Engineer: The target is the sporulation protein YabP from Oscillospiraceae, possibly just one domain of it: MSEALMHDIVIENRKRLSATGIQNVDSYEDDCIVAQSECGEIVIKGHELKISRLSVETGDMTVDGNIDSVSYNAPKVSGSFFSRVFK

The starting design is a 94-residue minibinder: SMSLKYFFRLIAAKIDEKDNEQESPERQKLYRDWFNLFRRVVKEAGYDLNRQVDEKESREIFEELIEMIEEKYSELDLGELKRLLREIVDEINQ

Where does it sit?

Analyst: Its first two helices lie against target strand residues Gln23 to Glu29 and Lys50 to Leu54, reaching Val56 in a loop. The structures and effects I describe are all model predictions, untested by experiment.

Engineer: Does a mutant with tyrosine in place of Arg9, glycine in place of Asn36 and asparagine in place of Arg39 hold the target less well?

Analyst: Yes, the predicted hold is greatly reduced. All three original residues hydrogen-bond to the target's backbone: Arg9 at Ile22 and Gln23, Asn36 at Tyr28, and Arg39 at Val25. The mutant cannot be placed reliably, and no single mutation can be blamed.

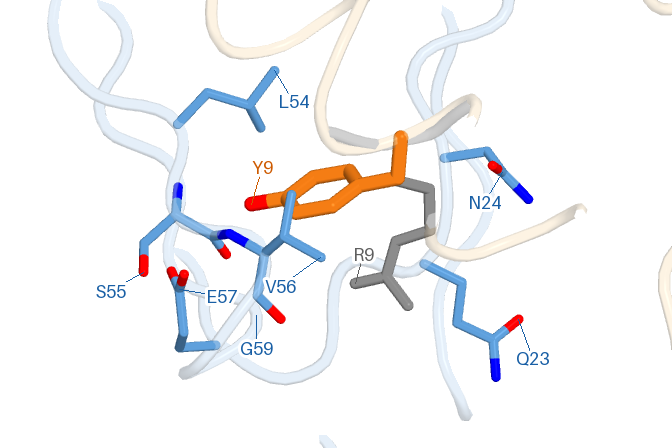
Tyrosine (orange) in place of Arg9 (gray) is overlaid on the earlier pose, with target residues including Gln23 and Val56 in blue. Here and below, any dashes link polar atoms that lie close in one sampled model; some don't hold up in repeat predictions, and the text doesn't count them.

Engineer: True or false: threonine in place of Asn20 changes binding very little.

Analyst: False; predicted binding deteriorates sharply. Asn20 hydrogen-bonds to the target's Lys50 and Ile51 backbone and rests against its Ser52. Threonine gives no dependable pose, perhaps because it is too short to reach that backbone.

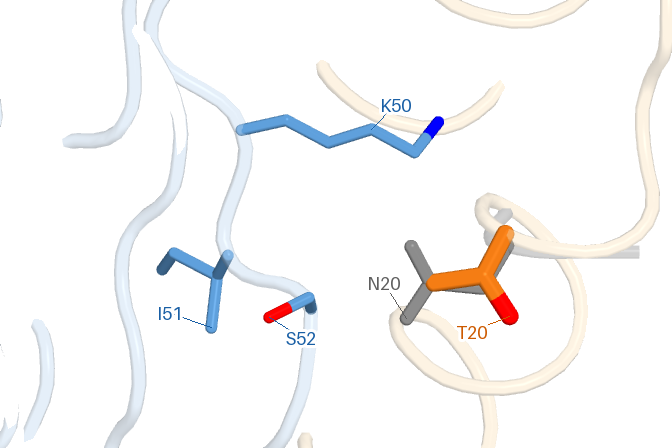
Threonine in place of Asn20 appears with target Lys50, Ile51 and Ser52.

Engineer: Should I expect a boost from tyrosine in place of Arg32, aspartate in place of Phe35 and leucine in place of Arg39?

Analyst: No, expect a steep decline. Arg32 lies against target Tyr28 and Glu29, Phe35 covers target Val25, Tyr28 and Leu54, and Arg39 supplies hydrogen bonds. The mutant's placement is uncertain. Charge on that hydrophobic patch is one plausible cause.

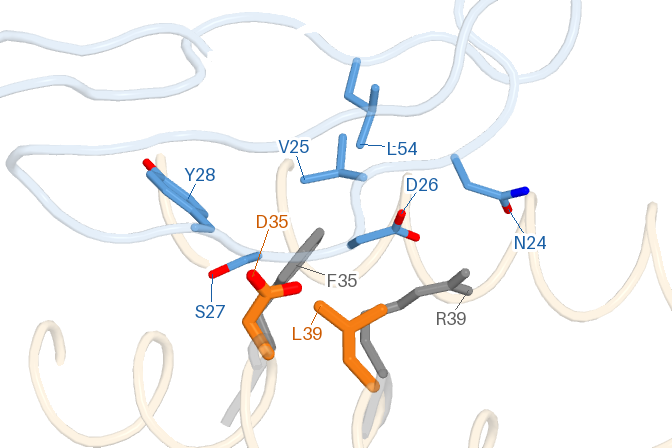
Aspartate in place of Phe35 and leucine in place of Arg39 are overlaid on the earlier pose near target Val25 and Tyr28.

Engineer: Does isoleucine in place of Asp16 give the target a stronger partner?

Analyst: Yes, a much stronger one is predicted, and it becomes the current lead. Aspartate touches target Ile51, while isoleucine meets both Ile51 and Tyr28, probably avoiding the cost of burying a charge. Binder Arg32 gains hydrogen bonds to the target's Tyr28 and Leu49 backbone. The gain comes despite binder Asp19 and Asn20 losing their polar links to target Lys50, and binder Asp33 nearing the like-charged target Glu29.

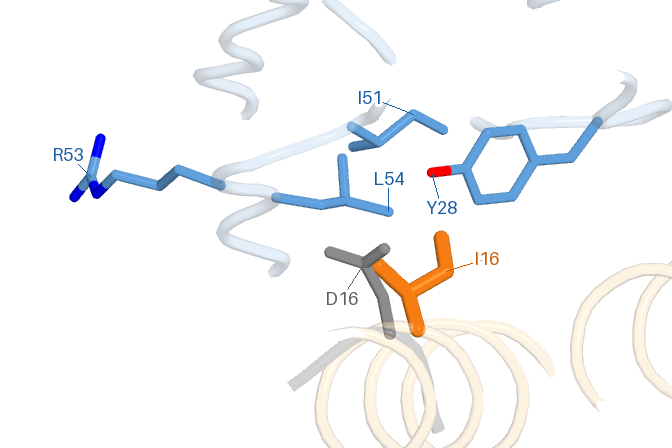
Isoleucine in place of Asp16 appears with target Tyr28, Ile51 and Leu54.

Engineer: Does aspartate in place of Glu55 loosen the current lead's hold?

Analyst: No, the modelled hold is essentially unaffected, and the mutation is not kept. Neither acid makes lasting target contact from the third helix.

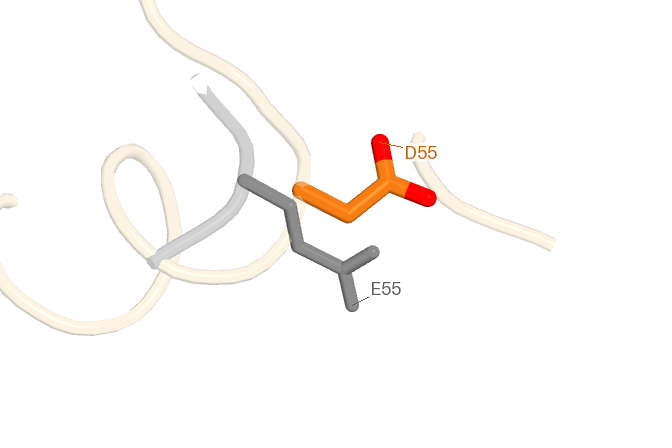
Aspartate in place of Glu55 has no target residue close enough to draw.

Engineer: True or false: aspartate in place of Phe35, on its own, makes little difference.

Analyst: False; computed binding deteriorates badly. The current lead's ring sits against target Val25 and Tyr28, whereas the mutant has no trustworthy pose. A small, charged group is presumably a poor cover for those side chains.

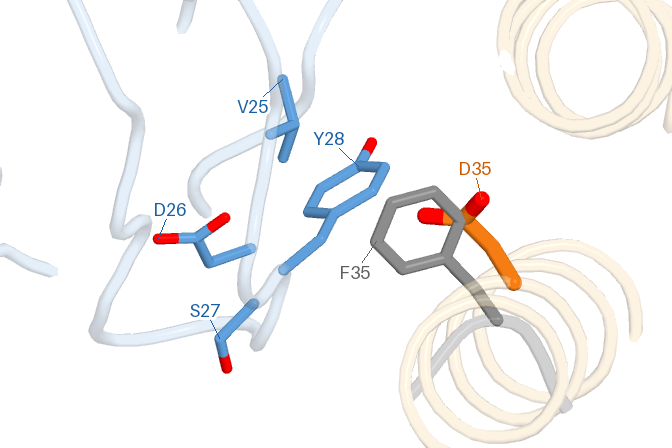
Aspartate in place of Phe35 is shown with target Val25 through Tyr28.

Engineer: Should I expect isoleucine in place of Arg39 to boost binding?

Analyst: Yes, a boost is predicted, making this the current lead. Arginine hydrogen-bonds to the target's Val25 backbone and forms a salt bridge with its Asp26; isoleucine simply leans on Asp26. The contacts don't explain the gain, though isoleucine may cost less to immobilize and strip of water.

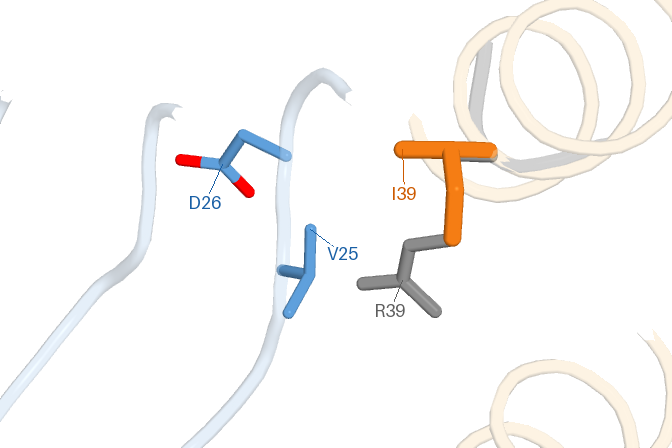
Isoleucine in place of Arg39 appears near target Val25 and Asp26, with the old binder overlaid on the new pose.

Engineer: Do phenylalanine in place of Tyr6, histidine in place of Phe35 and arginine in place of Met68 make a stronger partner?

Analyst: No, a far weaker one in the model. Position 6 still touches target Val56 but loses a hydrogen bond to target Glu57. His35 keeps target Val25 but loses Tyr28, and position 68 stays off the interface. The smaller, more polar ring at 35 is a suspect, though not isolated here.

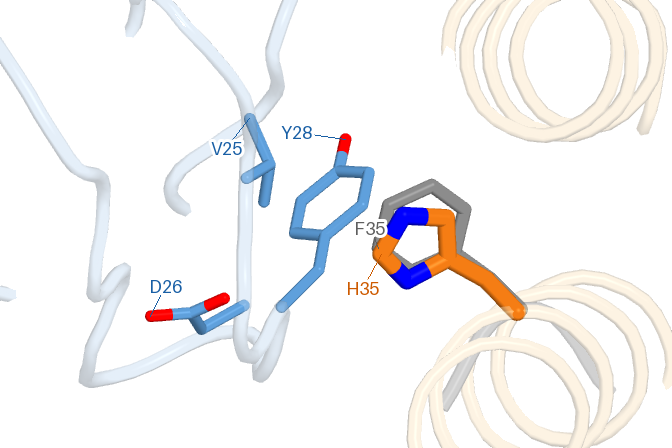
Histidine in place of Phe35 appears with target Val25, Asp26 and Tyr28.

Engineer: Is the hold reduced by asparagine in place of Arg9, glycine in place of Asp19 and leucine in place of Phe62?

Analyst: No, the predicted hold becomes firmer, and all three join the current lead. Asn9 preserves the hydrogen bond to the target's Gln23 backbone and the contact with its Val56. Asp19 only grazes target Tyr28, and neither Gly19 nor either residue at 62 makes steady contact. Binder Arg32 loses its hydrogen bonds to the target, so the contacts offer no clear explanation.

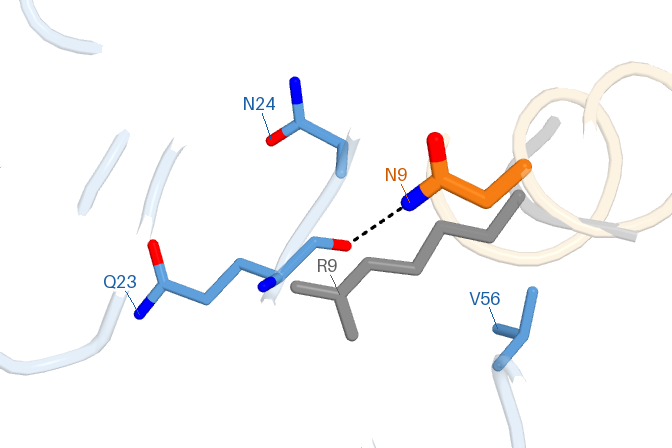
Asparagine in place of Arg9 is drawn with target Gln23, Asn24 and Val56.

Engineer: True or false: phenylalanine in place of the binder's Leu49 hardly changes binding.

Analyst: True, as modelled, so leucine stays. Neither side chain engages the target consistently from this loop.

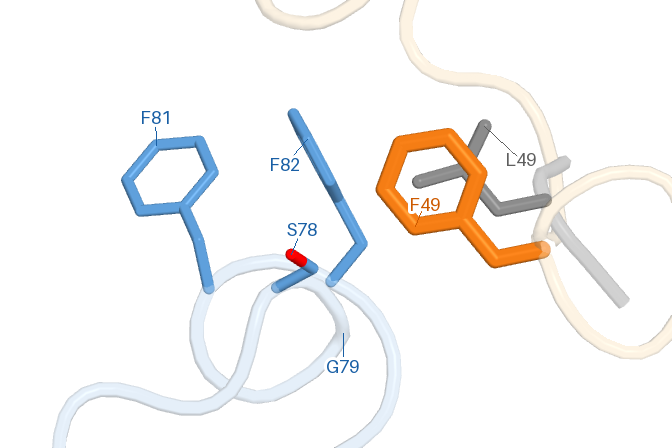
Phenylalanine in place of Leu49 appears with target Phe81 and Phe82.

Engineer: Is a boost likely from isoleucine in place of Asn9, arginine in place of Leu10 and phenylalanine in place of Ala13?

Analyst: No, expect a large decline. Position 9 loses its backbone hydrogen bond, and position 10 leaves target Val56. Where Ala13 meets only target Leu54, phenylalanine also reaches Asn24, Ser55 and Val56. The binder shifts, and its Lys43 loses a salt bridge to target Asp26. The ring may be too bulky for the original fit.

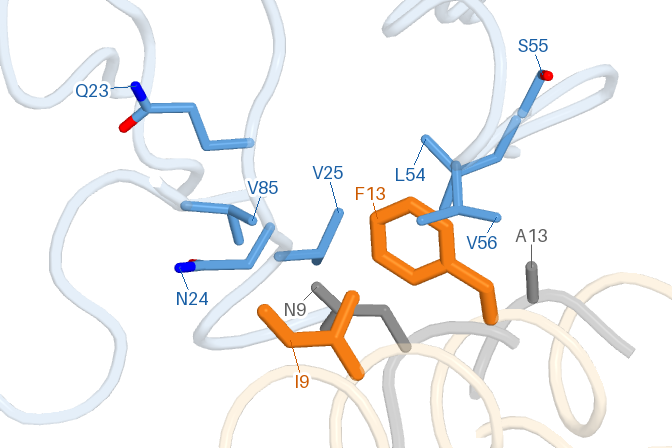
Phenylalanine in place of Ala13 and isoleucine in place of Asn9 appear with target Asn24, Leu54 and Val56.

Engineer: Does the target get a stronger partner with isoleucine in place of Tyr6, methionine in place of Leu10 and aspartate in place of Arg32?

Analyst: No, a much weaker one is predicted. Tyr6 and Leu10 both press on target Val56, but Ile6 loses contact and Met10 only brushes it. Asp32 still meets target Tyr28 but brings negative charge near target Asp30. Lost packing and repulsion could both contribute.

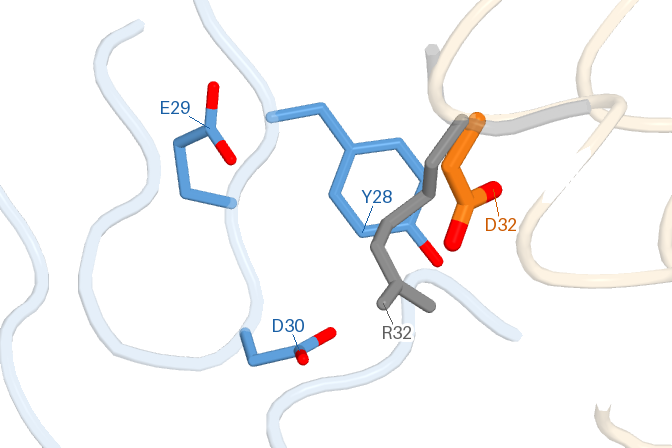
Aspartate in place of Arg32 is shown with target Tyr28, Glu29 and Asp30.

Engineer: Do phenylalanine in place of Tyr47, glutamate in place of Lys56 and leucine in place of Ile69 weaken the hold?

Analyst: No, the computed hold is about the same, and the current lead stands. These loop and third-helix positions have no persistent target contact before or after.

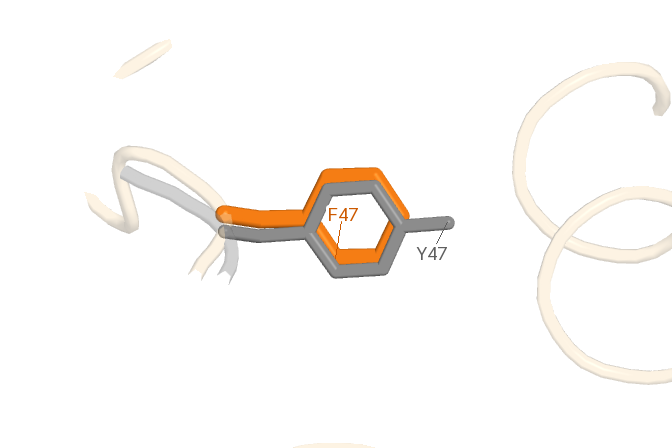
Phenylalanine in place of Tyr47 is shown with no target residue in range.

Engineer: True or false: arginine in place of Tyr6 changes binding very little.

Analyst: True in the predictions, so tyrosine stays. Packing against target Val56 gives way to a salt bridge with target Glu57, apparently an even trade.

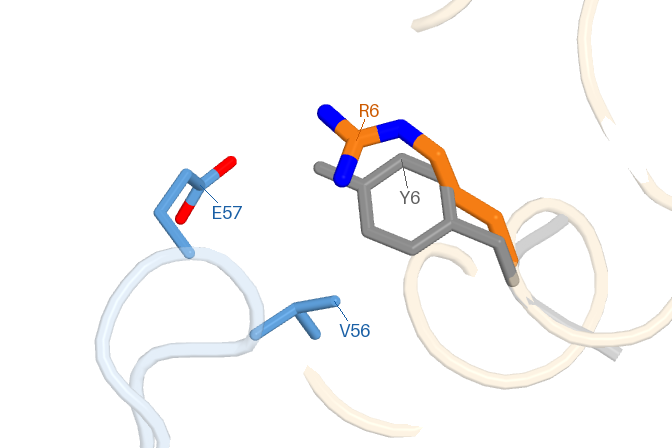
Arginine in place of Tyr6 appears with target Val56 and Glu57.

Engineer: Should I expect a boost from tyrosine in place of Phe35, glycine in place of Asn36 and phenylalanine in place of Leu49?

Analyst: No, expect a severe decline. The binder moves, with Tyr35 gaining a hydrogen bond to the target's Val25 backbone but leaving its Tyr28. Glycine lacks Asn36's hydrogen bonds to the target's Tyr28 backbone and Glu29, and may destabilize the helix. Phe49 only skims the target and is neutral alone, which points toward the other two mutations.

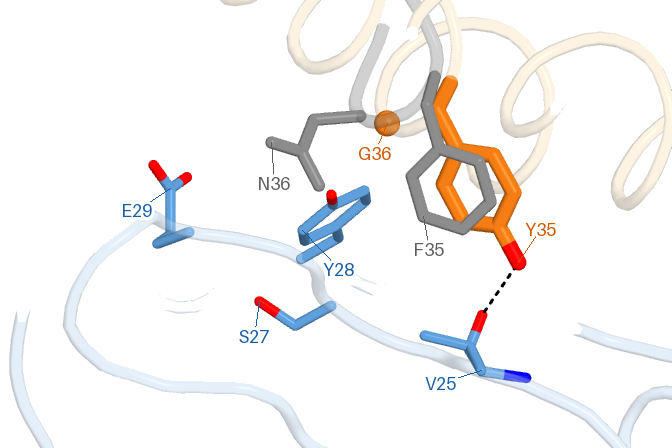
Tyrosine in place of Phe35 and glycine in place of Asn36 appear with target Val25, Tyr28 and Glu29.

Engineer: Do arginine in place of Tyr6, serine in place of Asn20 and asparagine in place of Lys43 make a stronger partner?

Analyst: No, the model gives a far weaker one. Ser20 loses the hydrogen bond to the target's Ile51 backbone, and Asn43 loses the salt bridge to target Asp26. Arg6 again pairs with target Glu57 and is tolerated alone, so those losses are the likelier causes. A new hydrogen bond from binder Gln28 to target Lys50 does not appear to compensate.

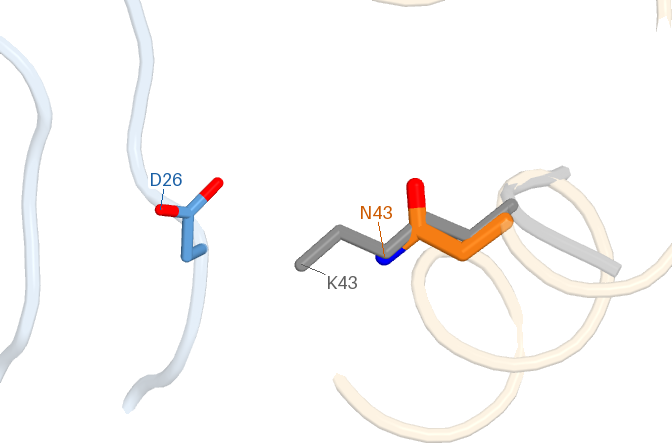
Asparagine in place of Lys43 is drawn with target Asp26.

Engineer: Does phenylalanine in place of Tyr47, alone, reduce the hold?

Analyst: No, the predicted hold barely moves, and tyrosine is retained. With or without its hydroxyl, the ring has no steady partner on the target.

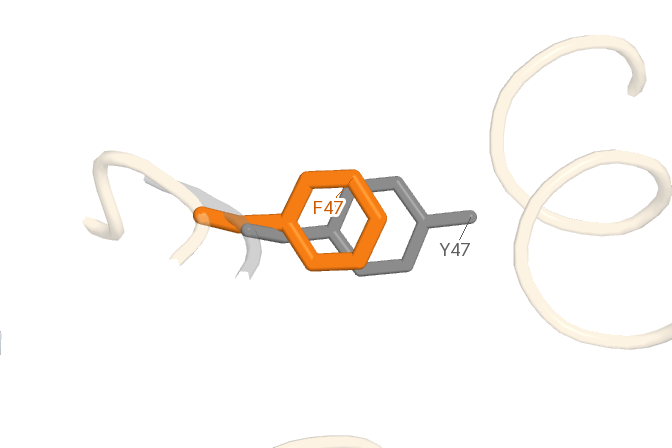
Phenylalanine in place of Tyr47 appears without any nearby target residue.

Engineer: True or false: leucine in place of Ile16, leucine in place of Ile39 and glutamate in place of Lys43 make little difference.

Analyst: False; predicted binding deteriorates. Leu16 keeps target Tyr28 and Ile51 and adds Leu54, while Leu39 still meets target Asp26. Glu43 loses the salt bridge to that acid. With packing preserved, the charge reversal is a plausible cause, though the leucines may contribute.

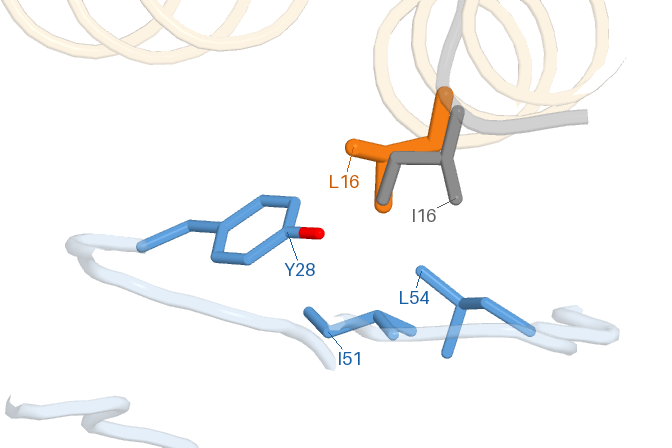
Leucine in place of Ile16 is shown with target Tyr28, Ile51 and Leu54.

Engineer: Should phenylalanine in place of Leu10, valine in place of Asn20 and isoleucine in place of Phe35 boost binding?

Analyst: No, expect a sharp decline. The pose changes, and Phe10 scarcely reaches target Val56. Val20 touches target Ser52, but its side chain cannot hydrogen-bond to the Ile51 backbone. Ile35 keeps target Tyr28 but loses Val25. Any of these losses could matter.

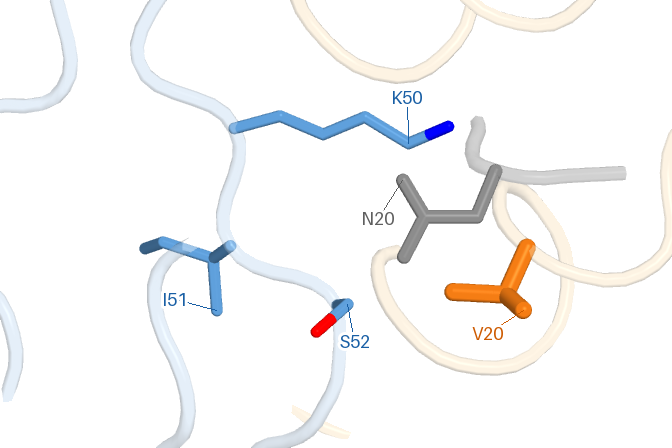
Valine in place of Asn20 appears with target Lys50, Ile51 and Ser52.

Engineer: Which design ranks highest overall?

Analyst: The current lead, predicted to bind far better than the start. It carries asparagine in place of Arg9, isoleucine in place of Asp16, glycine in place of Asp19, isoleucine in place of Arg39 and leucine in place of Phe62.

Its sequence is: SMSLKYFFNLIAAKIIEKGNEQESPERQKLYRDWFNLFIRVVKEAGYDLNRQVDEKESREILEELIEMIEEKYSELDLGELKRLLREIVDEINQ

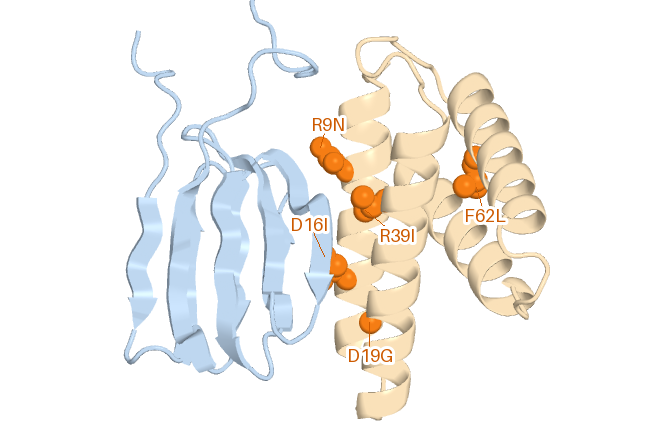
The final complex shows the target in pale blue and the binder in pale orange, with side chains that differ from the start as orange spheres.

Engineer: What does this target want from a binder?

Analyst: The predictions favor hydrophobic cover for the target's Val25, Tyr28 and Ile51, flanked by hydrogen bonds to its strand backbones. Single mutations give the clearest support for binder Ile16 and Phe35 on that patch, Asn20 reaching the target's Ile51 backbone, and isoleucine over arginine at 39.

Combined mutations suggest, less firmly, keeping the binder's Asn9 and Asn36 for backbone hydrogen bonds, Leu10 against target Val56, a small Ala13 against target Leu54, and a positive Lys43 opposite target Asp26. Position 6 accepts tyrosine or arginine, and mutants altered only outside the interface change little.

The predictions argue against aspartate at 16 or 35, and probably against acids at 32 or 43, which face the target's own. They also favor leaving Asn20 and Phe35 alone: every mutant that replaces either, even with a similar side chain, is predicted to bind far worse.